# Shaping a minibinder against a histidine phosphatase family protein

A tyrosine offers a binder a broad aromatic face and a polar rim. One such residue sits on a helix of this target, a histidine phosphatase family protein from Maritalea myrionectae. All structures and binding outcomes here were predicted computationally, and none was measured.

Target sequence: MLSCLAMALSYYLTHPEVLLHPAQPPTEWVLSSLGRQRLMRCFARDIFTDVDLIVTSDEAKTTEMATHLAYKLDVPLLIDPNSNENYRTTPVMSASAFEELFAAMYAEPAKSSGGWEPALDTQKRIVAAIDQQHRAHPDKSILFAGHGTSGTALKCHLAQRPISREEDQRSMAAEGGGNVFAFDWAKQRLVSDWVALEDWT

Starting binder, 74 residues: MKIKLIVVINFALTIAKELGIDKKFAKKVIKIVKEFVYDSQDSINILHRFMKKHSKKNPSEEDLKKLKEELKKA

This is the structural model for those sequences.
Amino acid sequence: MLSCLAMALSYYLTHPEVLLHPAQPPTEWVLSSLGRQRLMRCFARDIFTDVDLIVTSDEAKTTEMATHLAYKLDVPLLIDPNSNENYRTTPVMSASAFEELFAAMYAEPAKSSGGWEPALDTQKRIVAAIDQQHRAHPDKSILFAGHGTSGTALKCHLAQRPISREEDQRSMAAEGGGNVFAFDWAKQRLVSDWVALEDWT
Amino acid sequence: MKIKLIVVINFALTIAKELGIDKKFAKKVIKIVKEFVYDSQDSINILHRFMKKHSKKNPSEEDLKKLKEELKKA
Repeated sequence: MLSCLAMALSYYLTHPEVLLHPAQPPTEWVLSSLGRQRLMRCFARDIFTDVDLIVTSDEAKTTEMATHLAYKLDVPLLIDPNSNENYRTTPVMSASAFEELFAAMYAEPAKSSGGWEPALDTQKRIVAAIDQQHRAHPDKSILFAGHGTSGTALKCHLAQRPISREEDQRSMAAEGGGNVFAFDWAKQRLVSDWVALEDWT
Repeated sequence: MKIKLIVVINFALTIAKELGIDKKFAKKVIKIVKEFVYDSQDSINILHRFMKKHSKKNPSEEDLKKLKEELKKA
């Protein structure tokens, strides 16, 4: 008798709040005490038990989150720098300047605004990285530990929707990150939208 | 794969807090952690198992020596 194969879902999980250190590269910023506490509460629940492999971007905040989860689930952990956040090489002088560039990035995804990687280039890079991991690990449920902009770009690709501010995690889930969506890579289909980790079931 | 030292330090401190590990013990473990490079998941698992094993009873100097030897091999 043929049984229906269980769908192998993959997940994209964003890091929670970080400590901002202007004198350090953003890739070296670490989770805040509150961000860590939130992760430990959420990971104490029996979630993501179907995950076979965790792949993290090569940034301190995502690697720390991924290390805790990989240990909790007892699954392998890989680091993929190609899944790093939207590249932002221009220093941002203020919160208002950051929000201006953030808005411009989403308004004109094909253009580099303020020295930031165009959102479409982020999308191309993250889609390629996700594809490579699924090709290397066929039939695996993979959790990707990552970031808001790269995750939104991936989500838009899967949903066949244009990249826009409305698709960003800040527009529909927890403002401080720690949000997740599920997808089926084999079928090229988004399974859920952004959901705060606390609400994931 | 290489896990950044700051990540391993913060992982260990978080585990110590979750397990209620004595501060003096946690400091000794962090000193050892700083002596190594973490280029595999095995090193992280060795560290966590050690902290869990000794969460209720402080390790001896011989136990700390064994931890160093296991980490050196990984």

The binder's first helix initially lay against target residues Arg36, Met40 and the helical stretch from Ala60 to His68. Its third helix reached the target's Tyr71 and the segment around Leu77. Each variant was made from the best design so far, called the reference, and compared with it.

## The third helix and the loop before it

The edit p.Ser40Asn appeared to lower predicted affinity. Neither side chain at this binder loop position kept steady contact with the target. Elsewhere, the binder's Lys4 lost its salt bridge to the target's Asp58, although a link to the edit was unclear.

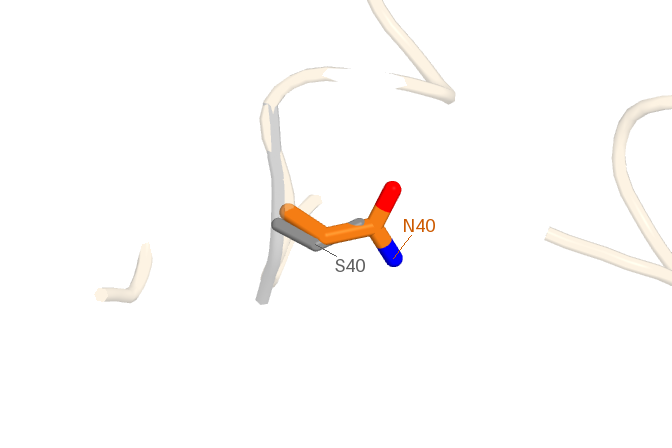
The site of p.Ser40Asn, with the old side chain gray, the new one orange and no target residue (blue in other close-ups) near enough to draw. Dashes in these pictures mark polar contacts in a single prediction; the text goes by what most predictions agree on, which may be fewer bonds.

With p.Met51Phe, the reference was far outperformed in predicted binding, and the variant replaced it. Methionine in the third helix had made no lasting contact, whereas phenylalanine rested against the target's Tyr71, probably because a rigid ring suited that aromatic surface.

The surrounding interface shifted too. Binder Ile15 reached Tyr71, His48 met target Ala70, and Lys52 formed a hydrogen bond to the Tyr71 backbone. Hydrogen bonds from binder His48 to Tyr71 and from binder Gln41 to the target's Val75 backbone disappeared.

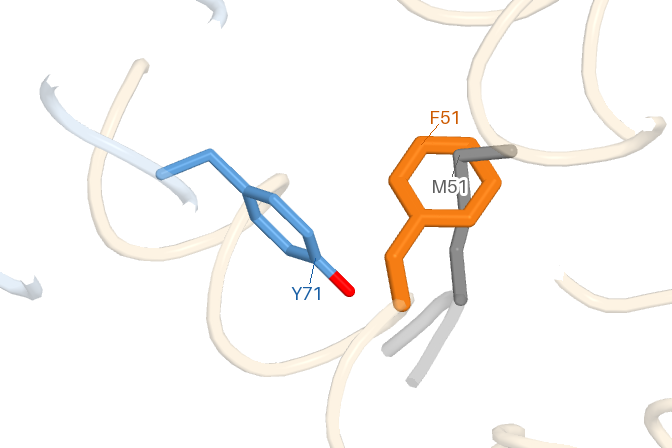
The edit p.Met51Phe beside target Tyr71, with the old binder laid onto the new pose.

## The first helix and the loop at position 40

The p.Ala16Ser variant was expected to bind far more weakly than the reference. Neither residue steadily touched the target, so the effect was presumably indirect: serine is more polar and less favorable in a helix. Binder Ile3 and Asn10 gained contacts, but Gln41 lost its hold on target Pro76 and the Leu77 backbone.

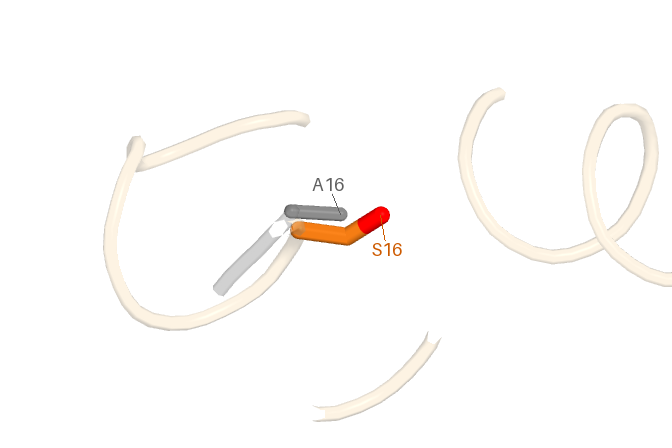
The site of p.Ala16Ser, with no target residue close enough to draw.

When p.Thr14Gln was made, the binder was predicted to bind much worse. Glutamine touched the same target residues as threonine, Met40 and His68, while binder Gln41 left Pro76 and new contacts appeared elsewhere. These changes did not readily explain the loss, though a long polar side chain may have fitted less well than a compact one.

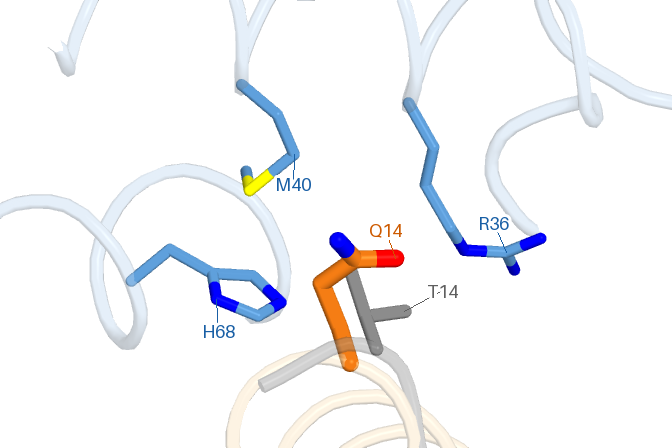
The edit p.Thr14Gln with target Arg36, Met40 and His68.

Tried again on the reference carrying Phe51, p.Ser40Asn looked like a draw in predicted binding and was not kept. Once more, neither residue engaged the target steadily. The earlier penalty thus seemed to depend on the background, or on variation between predictions.

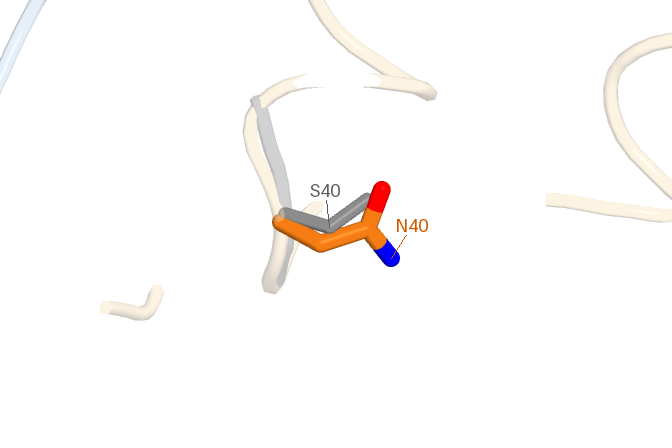
The site of p.Ser40Asn in the Phe51 background, with no target residue near enough to show.

## Side chains around the target's Tyr71 helix

It seemed that p.Phe11Met left predicted affinity far lower. Phenylalanine in the first helix had lain against target Thr67, His68 and Tyr71, but the variant could not be placed reliably on the target. A flexible methionine probably could not replace the ring's broad surface.

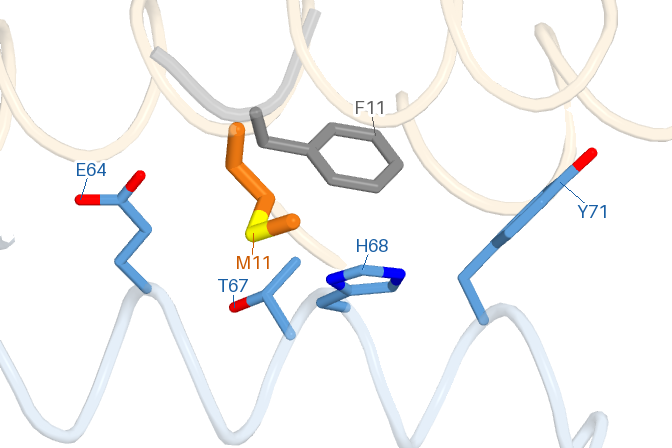
The edit p.Phe11Met with target Glu64, Thr67, His68 and Tyr71.

After p.Lys52Asn, the reference remained by far the better predicted binder. Lysine in the third helix had touched target Tyr71 and Asp74 and hydrogen-bonded to the Tyr71 backbone. With asparagine, the binding arrangement became uncertain. Although it can donate hydrogen bonds, asparagine is uncharged and may have been too short.

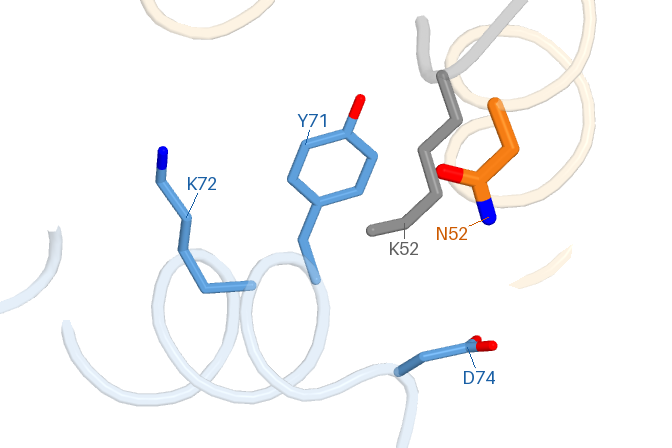
The edit p.Lys52Asn with target Tyr71, Lys72 and Asp74.

## The binder's amino-terminal loop

The p.Lys4Ile variant showed computed binding on par with the reference and was set aside. In this reference, lysine only grazed target Thr27 and Glu28, and isoleucine merely brushed Ile79. Other contacts came and went, including the loss of binder Gln41's contact with Pro76. Position 4 appeared to contribute little.

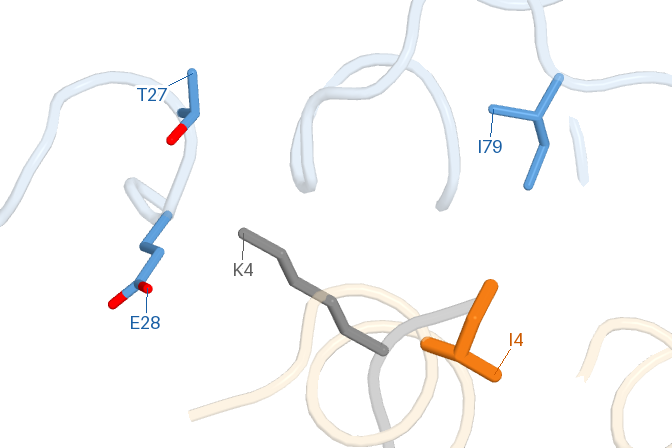
The edit p.Lys4Ile with target Thr27, Glu28 and Ile79.

## The third helix facing Tyr71

With p.His48Asn, the binder was predicted to hold the target far less well. Histidine had covered target Ala70 and Tyr71, whereas asparagine kept only Tyr71. Binder Gln41 also slid from Pro76 and Leu77 to Leu78 and the Ile79 backbone. Losing the ring may have let the helix settle less favorably.

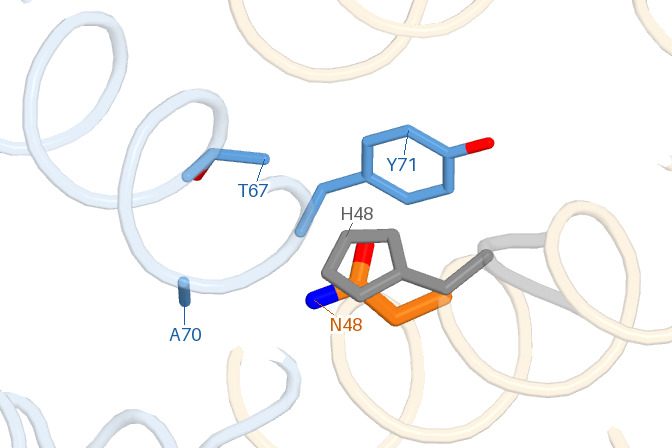
The edit p.His48Asn with target Thr67, Ala70 and Tyr71.

The p.Phe51Trp variant looked like a large step backward in modelled binding. Phenylalanine had sat against the target's Tyr71, but tryptophan gave no dependable complex. Aromatic character alone was apparently insufficient, and the larger double ring may not have fitted.

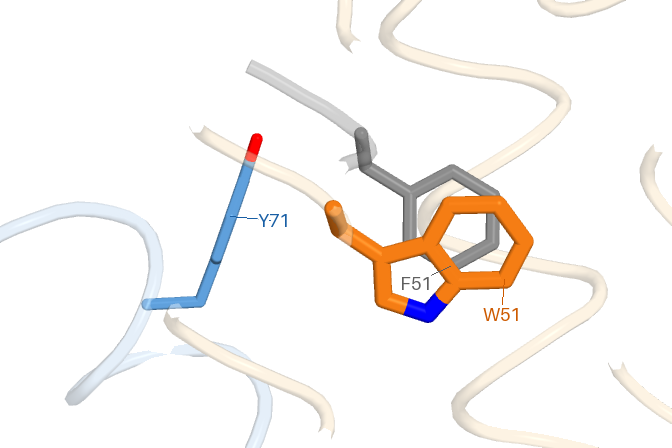
The edit p.Phe51Trp beside target Tyr71.

The edit p.Lys52Val appeared to cut predicted affinity sharply, and left the binder's placement unresolved. Valine's short, nonpolar side chain could not reproduce lysine's hydrogen bond to the target's Tyr71 backbone. Together with the asparagine result, this suggested a need for both reach and a hydrogen bond donor, perhaps a charged one.

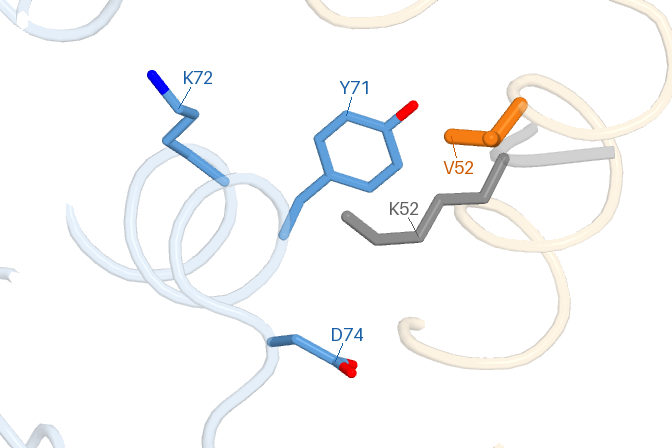
The edit p.Lys52Val with target Tyr71, Lys72 and Asp74, the variant laid onto the earlier design's pose.

## Along the target's strand

With p.Met1Leu, the reference was roughly matched in predicted binding and stayed in place. Methionine at the binder's tip had touched target Ile79, and leucine also reached Leu77 and Leu78, while binder Lys52 lost contact with Asp74. Either hydrophobic residue seemed adequate, and the wider contact brought no evident gain.

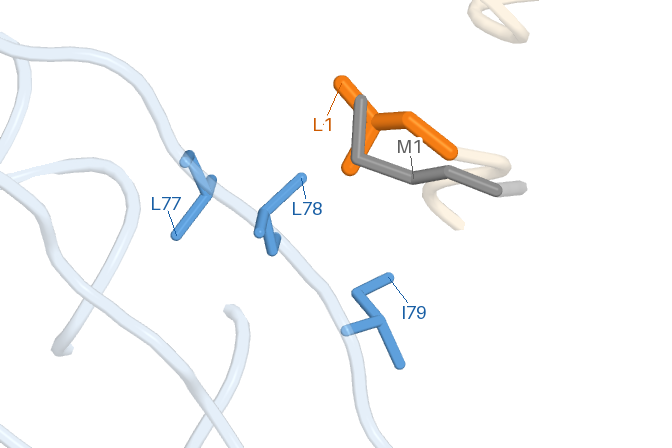
The edit p.Met1Leu with target Leu77, Leu78 and Ile79.

The p.Gln41Leu variant was computed to bind much more weakly. Glutamine in the third helix had touched target Pro76 and hydrogen-bonded to the Leu77 backbone. Leucine nestled against Leu77 and Ile79 but lacked that bond. Although the target's side chains here were hydrophobic, its backbone apparently needed a polar partner.

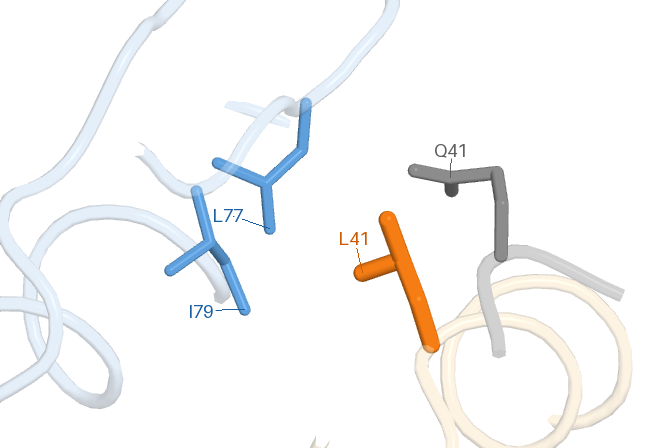
The edit p.Gln41Leu with target Leu77 and Ile79, the old binder laid onto the new pose.

## Both helices around the target's Thr67

When p.Val7His was introduced, predicted binding became far worse. Valine in the first helix had fitted against target Ala60, Thr63 and Glu64, whereas the histidine variant found no trustworthy position. A bulkier, polar ring probably crowded this close approach between helices.

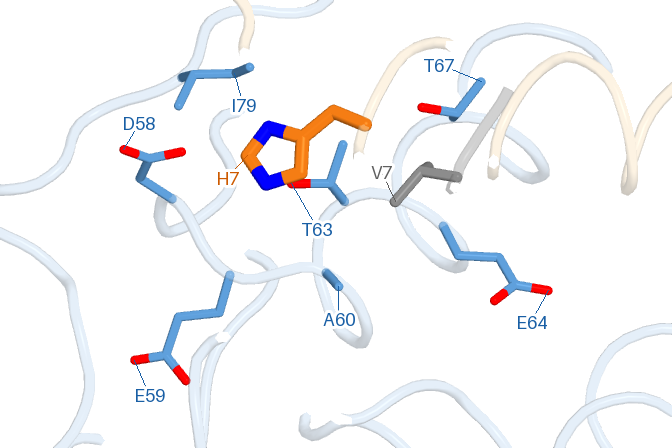
The edit p.Val7His with target Asp58, Glu59, Ala60, Thr63, Glu64, Thr67 and Ile79.

The p.His48Phe variant looked like an improvement in predicted binding and became the reference. Phenylalanine retained histidine's contacts with target Ala70 and Tyr71 and added Thr67, while binder Lys52 let go of Asp74. The order of asparagine, histidine and phenylalanine suggested that this patch rewarded a ring, especially a nonpolar one.

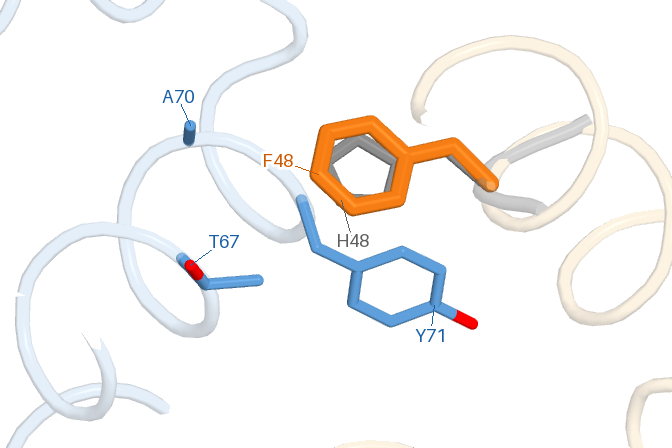
The edit p.His48Phe with target Thr67, Ala70 and Tyr71.

Finally, p.Phe11Trp seemed to leave predicted affinity far lower. Phenylalanine's contacts with target Thr67, His68 and Tyr71 gave way to an uncertain binding arrangement. Since methionine had also fared badly, the site probably required phenylalanine's particular size and shape.

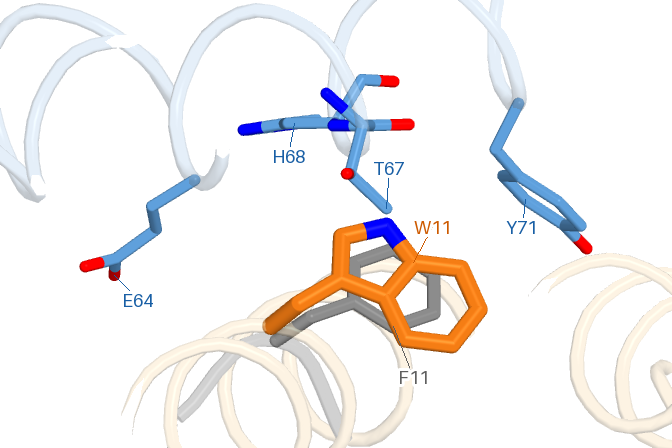
The edit p.Phe11Trp with target Glu64, Thr67, His68 and Tyr71.

## What the target asks of a binder

The best design carried p.His48Phe/p.Met51Phe. It was predicted to bind far better than the starting design, with a confidently modelled interface.

Final binder: MKIKLIVVINFALTIAKELGIDKKFAKKVIKIVKEFVYDSQDSINILFRFFKKHSKKNPSEEDLKKLKEELKKA

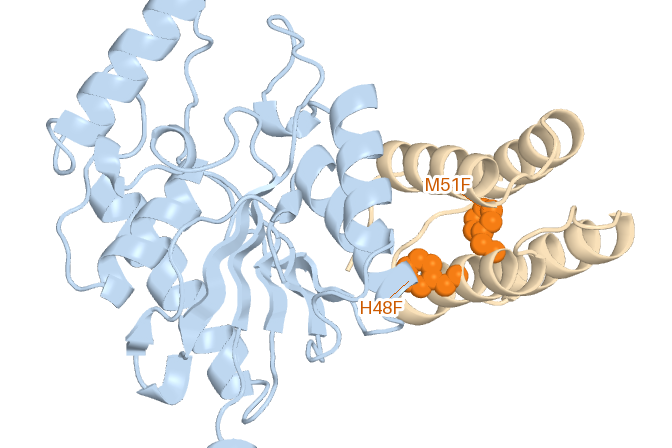
The whole final complex, with the target pale blue, the binder pale orange and side chains that differ from the start as orange spheres.

The predictions favored surrounding the target's Tyr71 with phenylalanines at binder positions 11, 48 and 51, accompanied by Ile15. They also favored compact residues at binder positions 7 and 14, alanine at 16, and two long polar side chains reaching the target's backbone: Gln41 to Leu77 and Lys52 to Tyr71. Binder positions 1 and 4 tolerated the edits tried, while asparagine at 40 offered no gain.

The predictions argued against tryptophan at binder position 11 or 51, losing the ring at 11 or 48, and larger polar residues at 7, 14 or 16. They likewise disfavored shortening Lys52 or trading Gln41's hydrogen bond for hydrophobic contact.